# A minibinder for major urinary protein 20-like

The target was major urinary protein 20-like, from Gerbillinae, possibly just one domain of it.

Target sequence: MKLLLLLLGLGLTLASVHGQPFDPKELEGEWYTIRLASSRREKVEEEGSMRVFMEHMKAFKNKSIGFEFHTIVNEECVKHYVVADETTEPGKYSVEYDGHNKFTLFEADPDVYAIFELTNFKDGKSFKLVVLYAREPDVSQEIKNKFEDLREKHGISKANMVDLTKADACRRT

Starting minibinder: MEIKSEEISSSISLKQILRIAEAFLDDDPNIIVKIYKKLEGGKYVYEMYLIKDDKLIVFRFEVQ

Modelled complex:
Amino acid sequence: MKLLLLLLGLGLTLASVHGQPFDPKELEGEWYTIRLASSRREKVEEEGSMRVFMEHMKAFKNKSIGFEFHTIVNEECVKHYVVADETTEPGKYSVEYDGHNKFTLFEADPDVYAIFELTNFKDGKSFKLVVLYAREPDVSQEIKNKFEDLREKHGISKANMVDLTKADACRRT
Amino acid sequence: MEIKSEEISSSISLKQILRIAEAFLDDDPNIIVKIYKKLEGGKYVYEMYLIKDDKLIVFRFEVQ
């Protein structure tokens, strides 16, 4: 009732498009990769480009997000930095990394964990990735179950899930 | 004065390096950006310095 009366004023009706809002500043700081699941298993296996060990997220004033992470290639730590931009669709981001990626924040408690869902597009093909990040090197089974529910929702096989909680040899320095 | 340095080594294009610089400059236009191409151990690397007041961020990238 009150909202309809406010809409009679001036032109906020067409400008008020709300996605699933989160403030990127809530994600700022240190993160650990806990679990990954990909519809293309090779992307998250050893030396896969999506076998990402997250380290840090930076929120820019323009709502872009900087991701600092490493991968392991030939037993060497390779650090990466990419900048994701919000698309015209609120809450949906794009980033260039091993192709074109579109992602959203599916669920988070910003002080504890964040679950992202992503689609990669490269060479006329696409695949899905779901990822669980946390502020600590591991999380409770309850949080892992939330990740598993999302993996099943996307039809990603459990065999295509990897647990990275014990796999990061690089972060200690 | 305190200097914070971060070292990042990745295989990346110069265009991607400039996108990172653009994001930081959009956030704070008073950041000084310096980019150097260096030869180290027979490989070319880029070093990007982001400088604001007493703070320094350093990115290092292998040439792609």
């Amino acid at each position: 009732m009150k909202l309809l009366l406010l809409l009679l004023g001036l032109g906020l009706t067409l400008a008020s498009v709300h996605g699933q809002p989160f403030d990127p500043k809530e994600l700022e700081g240190e993160w650990y990769t806990i679990r990954l699941a990909s519809s293309r298993r090779e992307k998250v296996e050893e030396e896969g480009s999506m076998r990402v060990f997250m380290e840090h997220m930076k929120a820019f004033k323009n709502k872009s997000i900087g991701f600092e992470f490493h991968t392991i290639v030939n037993e060497e730590c390779v650090k990466h930095y990419v900048v994701a931009d919000e698309t015209t669709e609120p809450g949906k981001y794009s980033v260039e990394y091993d192709g074109h990626n579109k992602f959203t924040l599916f669920e988070a408690d910003p002080d504890v964990y964040a679950i992202f869902e992503l689609t990669n597009f490269k060479d006329g093909k696409s695949f899905k990735l779901v990822v669980l990040y946390a502020r600590e090197p591991d999380v409770s089974q309850e949080i892992k179950n939330k990740f598993e529910d999302l993996r099943e929702k996307h039809g990603i096989s459990k065999a295509n899930m990897v647990d990275l909680t014990k796999a990061d040899a690089c972060r200690r320095t | 004065m305190e200097i914070k340095s971060e070292e990042i080594s990745s295989s990346i294009s110069l265009k991607q390096i400039l996108r990172i610089a653009e994001a930081f400059l959009d956030d704070d236009p008073n950041i000084i950006v310096k980019i150097y191409k260096k030869l180290e151990g027979g490989k070319y690397v880029y070093e990007m310095y982001l400088i604001k007041d007493d703070k320094l961020i350093v990115f290092r990238f292998e040439v792609q």

Every structure and binding outcome here came from a model's predictions, and nothing was measured in an assay.

## The helix and its neighbors

We began with Ile12→Val/Ile20→Leu in the binder, which was predicted to impair binding. Ile20, on the helix, had rested against the target's Tyr81, while Ile12, in a loop, only grazed that ring. The mutant could not be placed reliably on the target. Both changes preserved hydrophobic character, so shape may have mattered, though we could not say at which position. The starting design remained the incumbent, our best so far.

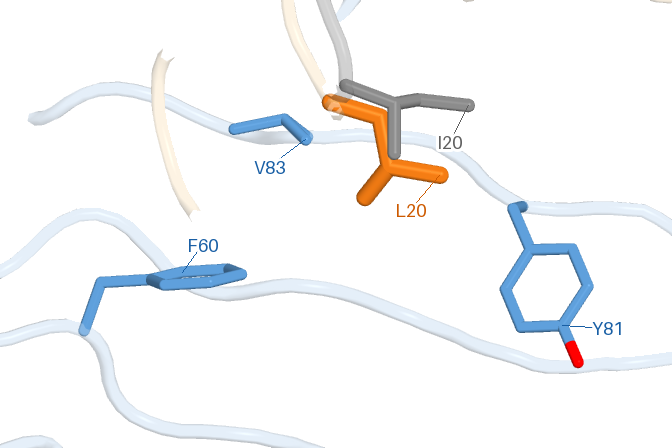
Binder Ile20→Leu beside target Phe60, Tyr81 and Val83, with the old side chain gray, the new one orange and target residues blue. In every panel, a dashed line is a polar contact in that particular model; some don't hold up in repeat predictions, and the text doesn't count them.

With Phe59→Ile alone, predicted affinity fell. Phe59, on the binder's fourth strand, had also leaned on the target's Tyr81, and without it no dependable complex emerged. Isoleucine is shorter and branches close to the backbone, so perhaps it could not reach the ring in the same way.

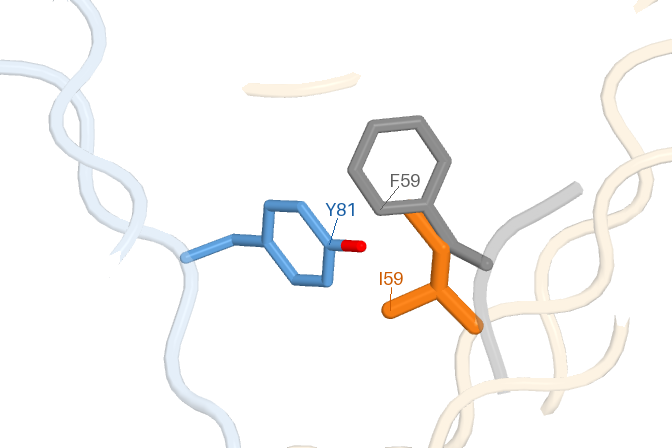
Binder Phe59→Ile with target Tyr81.

Arg19→Lys/Ile20→Leu/Phe59→Pro was expected to hurt. The binder's Arg19 had lain against target Val83 and formed a salt bridge with target Asp85, while the other two positions touched target Tyr81. The new binding geometry was uncertain. Lysine keeps the charge but lacks arginine's broad hydrogen-bonding tip, and proline can disrupt a strand; any of the changes could have contributed.

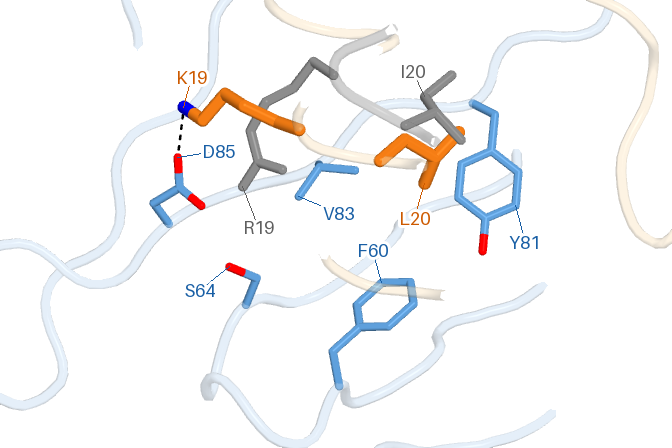
Binder Ile20→Leu and Arg19→Lys with target Phe60, Ser64, Tyr81, Val83 and Asp85.

Predicted affinity was lower for Glu7→Thr/Ile8→Thr/Phe24→Asp, which found no convincing position on the target. On the binder's first strand, Glu7 had merely brushed target Lys79, but Ile8 had nestled among target Glu68, Lys79, His80 and Tyr81. The helix's Phe24 had covered target Lys58, Phe60 and Tyr81. Replacing those hydrophobic side chains with smaller, polar ones plausibly stripped away useful packing.

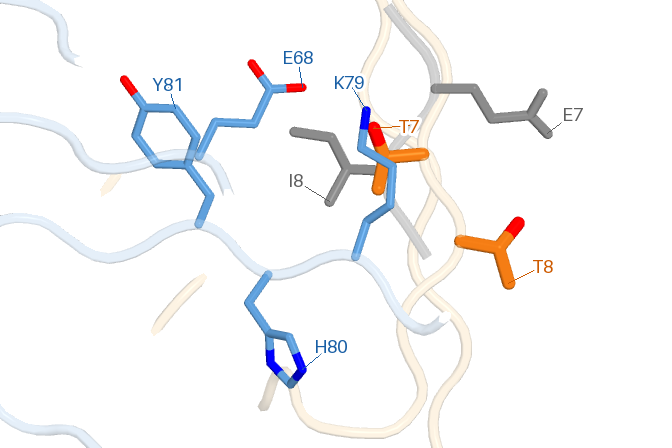
Binder Ile8→Thr and Glu7→Thr, with the mutant laid onto the earlier design's pose, near target Glu68, Lys79, His80 and Tyr81.

Next came Arg19→Tyr/Ala23→Tyr, predicted to impair binding. The binder's small Ala23 had fitted against target Phe60 and Val83, where a tyrosine might be crowded. Tyrosine at binder position 19 also could not supply the salt bridge to target Asp85. With no trustworthy model of the complex, both explanations remained inferences.

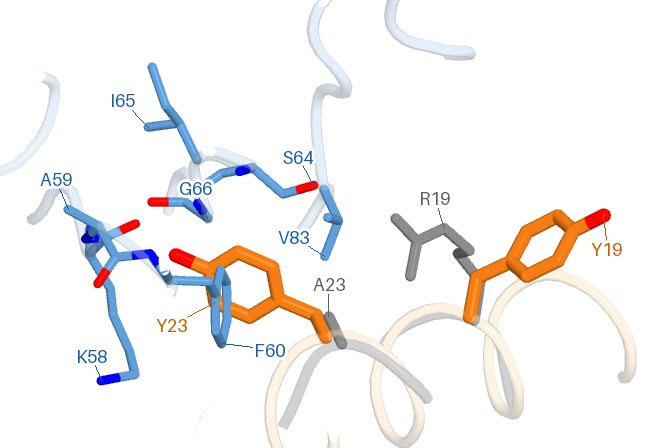
Binder Ala23→Tyr and Arg19→Tyr, with the mutant laid onto the earlier design's pose, near target Lys58, Phe60, Ser64 and Val83.

What about Phe24→Leu on its own? Predicted affinity fell, and the binder's placement became unclear. Leucine is still hydrophobic, which suggested that the patch formed by target Lys58, Phe60 and Tyr81 suited the larger, flat face of an aromatic ring.

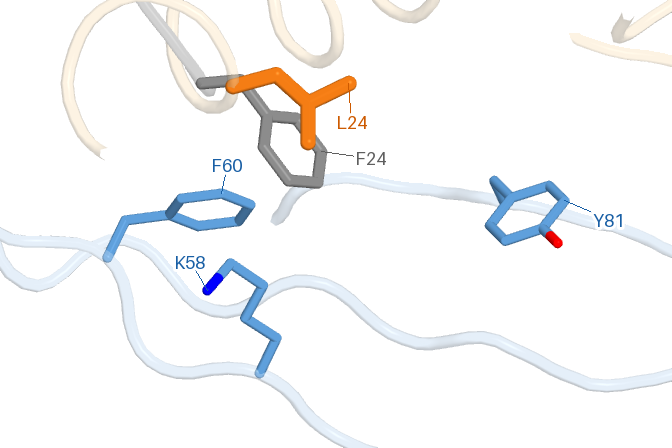
Binder Phe24→Leu with target Lys58, Phe60 and Tyr81.

Ile8→Tyr/Asp26→Thr/Asp27→Tyr was expected to hurt. Late in the binder's helix, Asp26 had only skimmed target Asn62, but Asp27 had pressed against target Phe60 and Lys61 and hydrogen-bonded to the latter's backbone. The mutant had no reliable docking arrangement. Losing that small hydrogen-bond acceptor was one possible cause, and the effect of the larger side chain at binder position 8 could not be separated out.

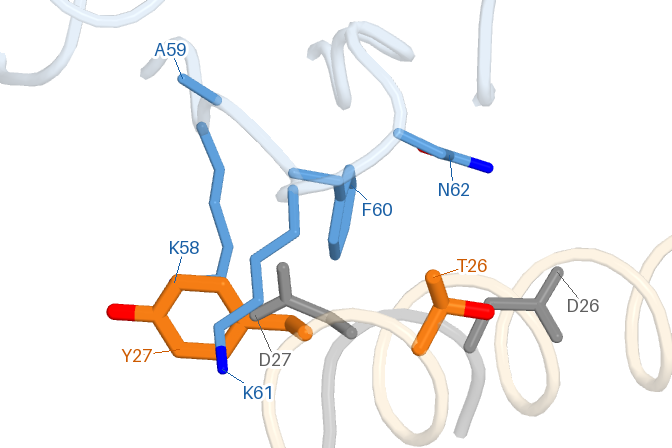
Binder Asp27→Tyr and Asp26→Thr with target Lys58, Ala59, Phe60, Lys61 and Asn62.

For Asp27→Tyr/Phe59→Leu, predicted affinity was lower, again without a well-defined complex. This mutant altered both the binder's link to the target's Lys61 backbone and its packing against target Tyr81. Either could have been responsible, so the starting design stayed the incumbent.

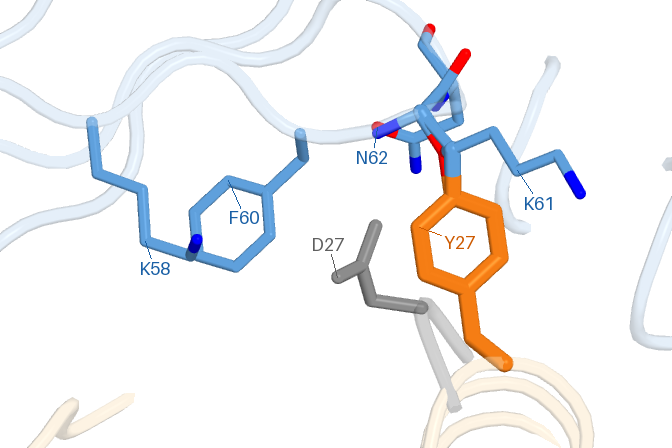
Binder Asp27→Tyr with target Lys58, Phe60, Lys61 and Asn62.

## Along the target's strands

Ser9→Asn was predicted to improve binding. In the loop after the binder's first strand, Ser9 had made a backbone-to-backbone hydrogen bond with target Lys79. Asn9 kept it, added hydrogen bonds to the backbone of target Cys77 and Lys79, and settled against target Val78. Asparagine's amide can both donate and accept hydrogen bonds, which probably suited this exposed strand edge. This mutant became the incumbent.

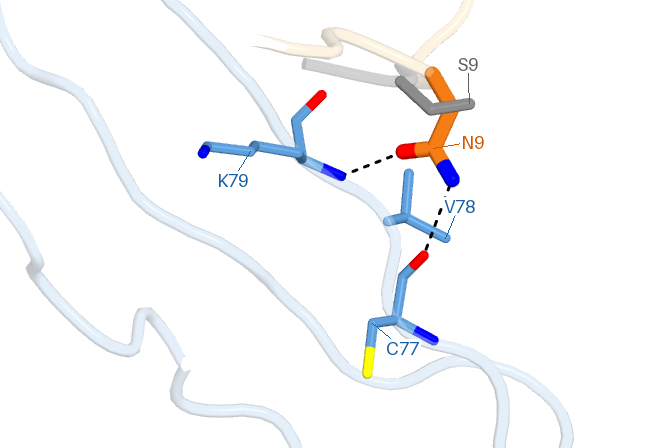
Binder Ser9→Asn with target Cys77, Val78 and Lys79.

On that background we came to Ile8→Tyr/Phe59→Met, and predicted affinity rose. In the incumbent, Ile8 had contacted target Lys79, His80 and Tyr81. Tyr8 retained that packing and reached target Glu68 as well, hydrogen-bonding to it. The binder's Met59 still lay against target Tyr81, perhaps because its long, flexible chain could adapt where branched side chains might not.

Both changes were carried forward, and neither could take sole credit. Notice that Tyr8 had already appeared in a mutant with lower predicted affinity: a change's companions can obscure its effect.

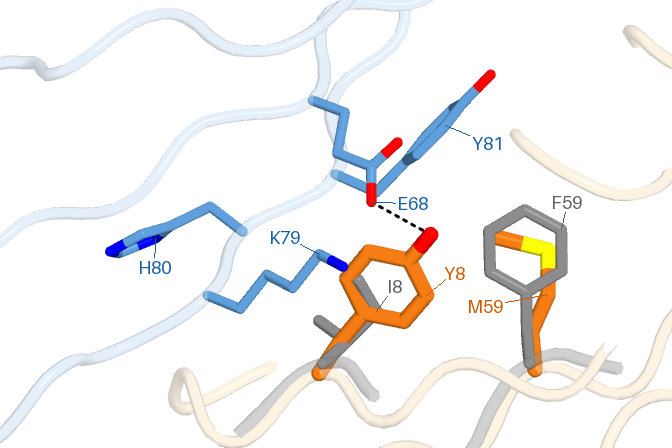
Binder Ile8→Tyr and Phe59→Met with target Glu68, Lys79, His80 and Tyr81.

With Arg19→Lys/Phe24→Leu, predicted affinity fell sharply. The incumbent's Arg19 had hydrogen-bonded to target Ser64 besides engaging Val83 and Asp85, and its Phe24 had rested on target Lys58 and Phe60. The mutant could no longer be docked with confidence. Leu24 had already been expected to hurt by itself, so we could not tell what the lysine added to the loss.

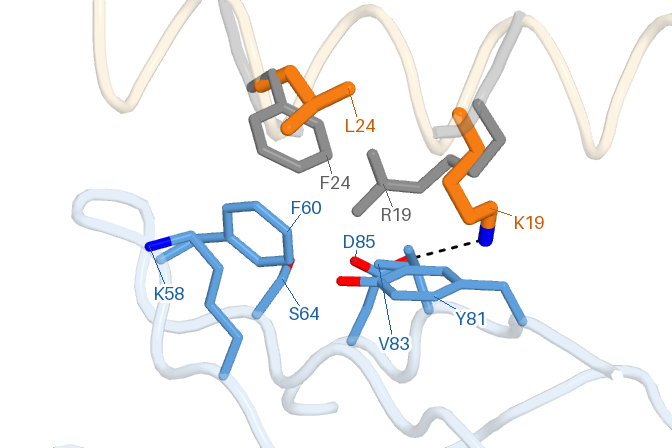
Binder Arg19→Lys and Phe24→Leu with target Lys58, Phe60, Ser64, Tyr81, Val83 and Asp85.

## The scaffold behind the interface

Tyr36→Glu left predicted affinity about the same. Neither residue, on the binder's second strand, made lasting contact with the target. Elsewhere, binder Phe24 picked up packing against target Tyr81, while Asn9 and Ser10 lost some hydrogen bonds to the target's backbone. Those shifts may have offset each other, and the incumbent stayed.

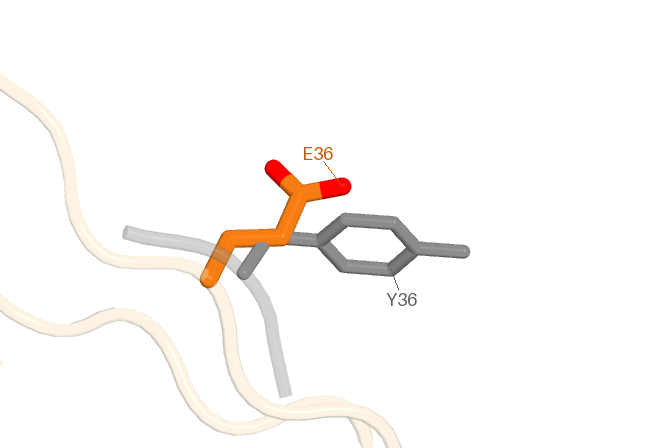
Binder Tyr36→Glu, with no target residue close enough to draw.

Asp54→Gly was expected to make little difference, and it was not kept. This binder loop position stayed clear of the target before and after. The binder's Gln16 gained a hydrogen bond to the backbone of target Glu96, and Phe24 met target Tyr81, but Asn9 gave up its added hydrogen bonds and its contact with target Val78.

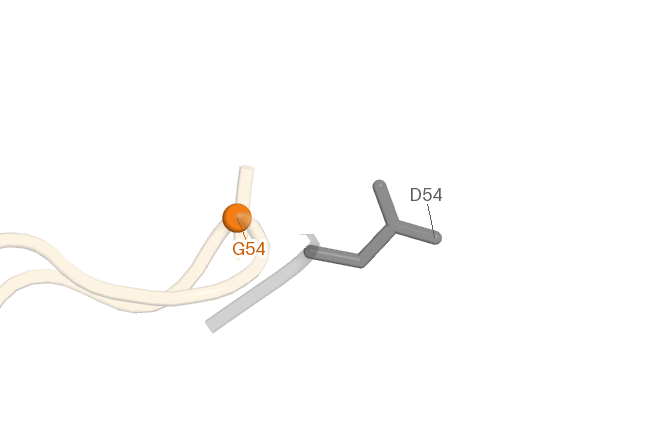
Binder Asp54→Gly, with no target residue near enough to show.

Lys37→Pro/Val58→Ile was predicted to improve binding and became the incumbent. These positions, on the binder's second and fourth strands, had no persistent target contact in either form, and binder Asp26 even lost a hydrogen bond to target Asn62. The contacts did not explain the gain. An effect on the binder's own fold was possible, but remained a guess.

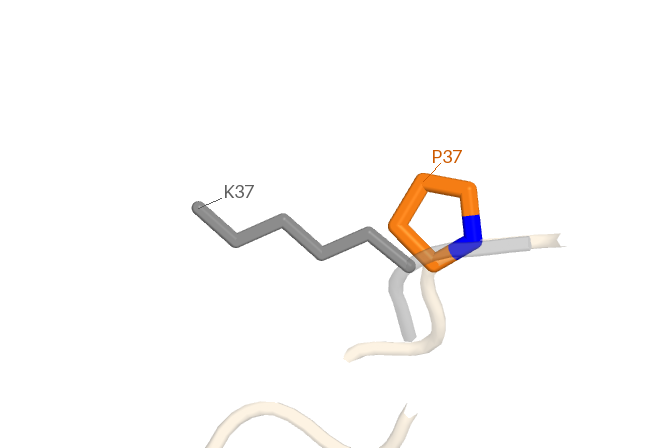
Binder Lys37→Pro, with no target residue within drawing range.

## The rim of the interface

Predicted affinity was far lower for Ile12→Gln/Lys15→Glu/Gln16→Thr. The binder's Ile12 had grazed target Tyr81, whereas Gln12 brushed target Val82 and Glu96. Early in the helix, Thr16 lost Gln16's faint contact with target Glu96, and position 15 had no regular partner either way. Binder Phe24 gained packing on target Tyr81.

Such small shifts hardly accounted for so large a drop. Losing a hydrophobic loop residue or reversing a charge might have unsettled the binder, but neither was tested alone. The incumbent stood.

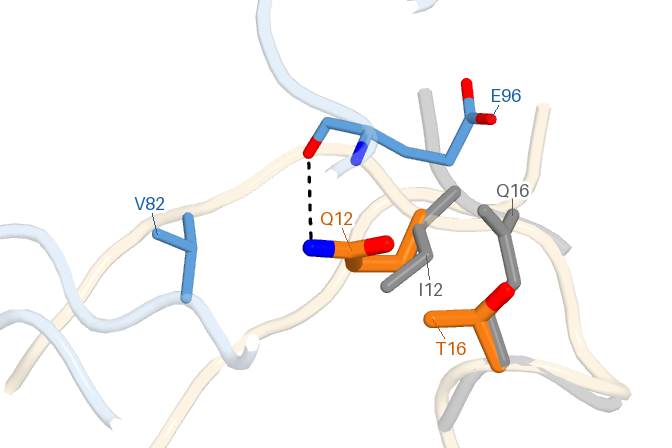
Binder Ile12→Gln and Gln16→Thr, with the old binder laid onto the new pose, near target Val82 and Glu96.

Glu7→Asn/Asp26→Glu/Ile57→Arg was expected to help. The binder's Glu26, a carbon longer than aspartate, turned a glancing contact with target Asn62 into a hydrogen bond. On the fourth strand, Arg57 formed a salt bridge with target Glu68, where isoleucine had made no sustained contact. Binder position 7 still only brushed target Lys79. The new polar links offered a plausible explanation, though their shares were unknown, and all three changes entered the incumbent.

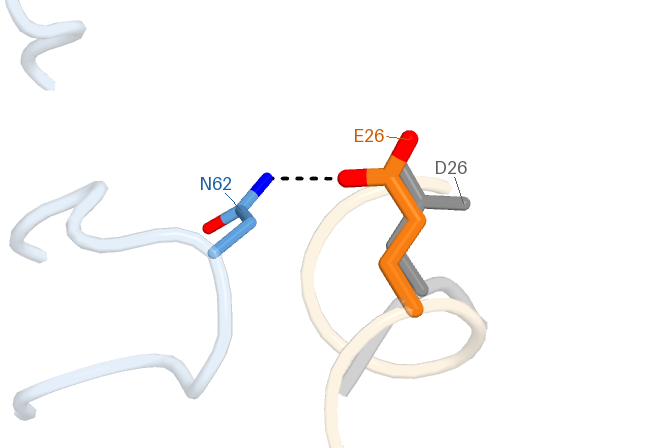
Binder Asp26→Glu with target Asn62.

With Gln64→Lys, predicted affinity was essentially unchanged. Neither side chain at the binder's C-terminus engaged the target consistently, so the added charge apparently found no partner. The change was left out.

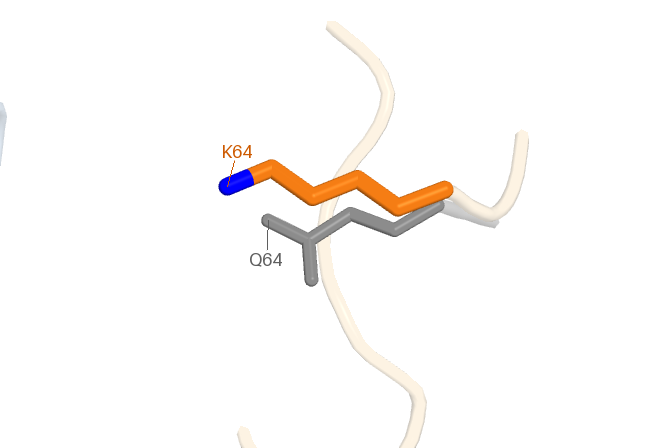
Binder Gln64→Lys, with no target residue close enough to appear.

## The whole interface

The best design overall carried Glu7→Asn/Ile8→Tyr/Ser9→Asn/Asp26→Glu/Lys37→Pro/Ile57→Arg/Val58→Ile/Phe59→Met. Its predicted affinity was far higher than the starting design's, and its interface was modelled with confidence.

Final sequence: MEIKSENYNSSISLKQILRIAEAFLEDDPNIIVKIYPKLEGGKYVYEMYLIKDDKLRIMRFEVQ

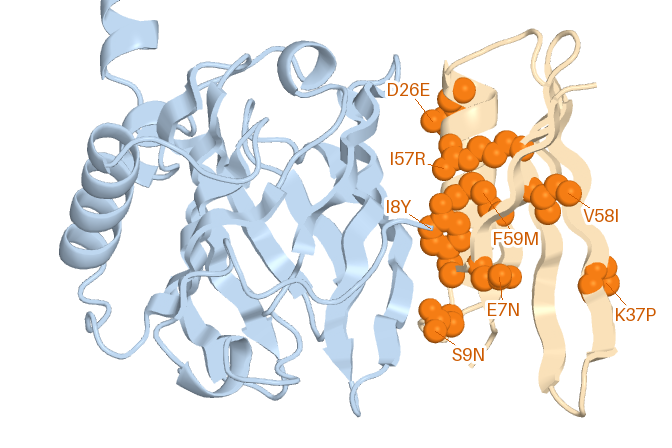
The whole final complex, with the target pale blue, the binder pale orange and side chains that differ from the start as orange spheres.

So what did this target want? Along its strand from Cys77 to Tyr81, the predictions favored backbone hydrogen bonding from binder positions 9 and 10, with asparagine at 9 the one gain traced to a single change. They also favored a combination of tyrosine at binder position 8, offering a ring for packing and a hydroxyl for target Glu68, and flexible methionine at 59 against target Tyr81.

Over the target's Phe60, Tyr81 and Val83, the predictions favored keeping the helix's hydrophobic face: branched Ile20, small Ala23 and aromatic Phe24. Around that patch, the preferred design had long or well-matched polar side chains. Binder Arg19 met target Ser64 and Asp85, Glu26 met target Asn62, and Arg57 met target Glu68. Binder Asp27 held the target's Lys61 backbone and, in the final model, formed a salt bridge with target Lys58.

The clearest things to avoid, by these predictions, were leucine at binder position 24 and isoleucine at 59, each unfavorable alone. Evidence against leucine at 20, bulky rings at 23 and 27, and replacing Arg19 came only from combined changes. The same held for altering binder positions 12, 15 and 16, where a large predicted loss showed that even residues with little target contact deserved care.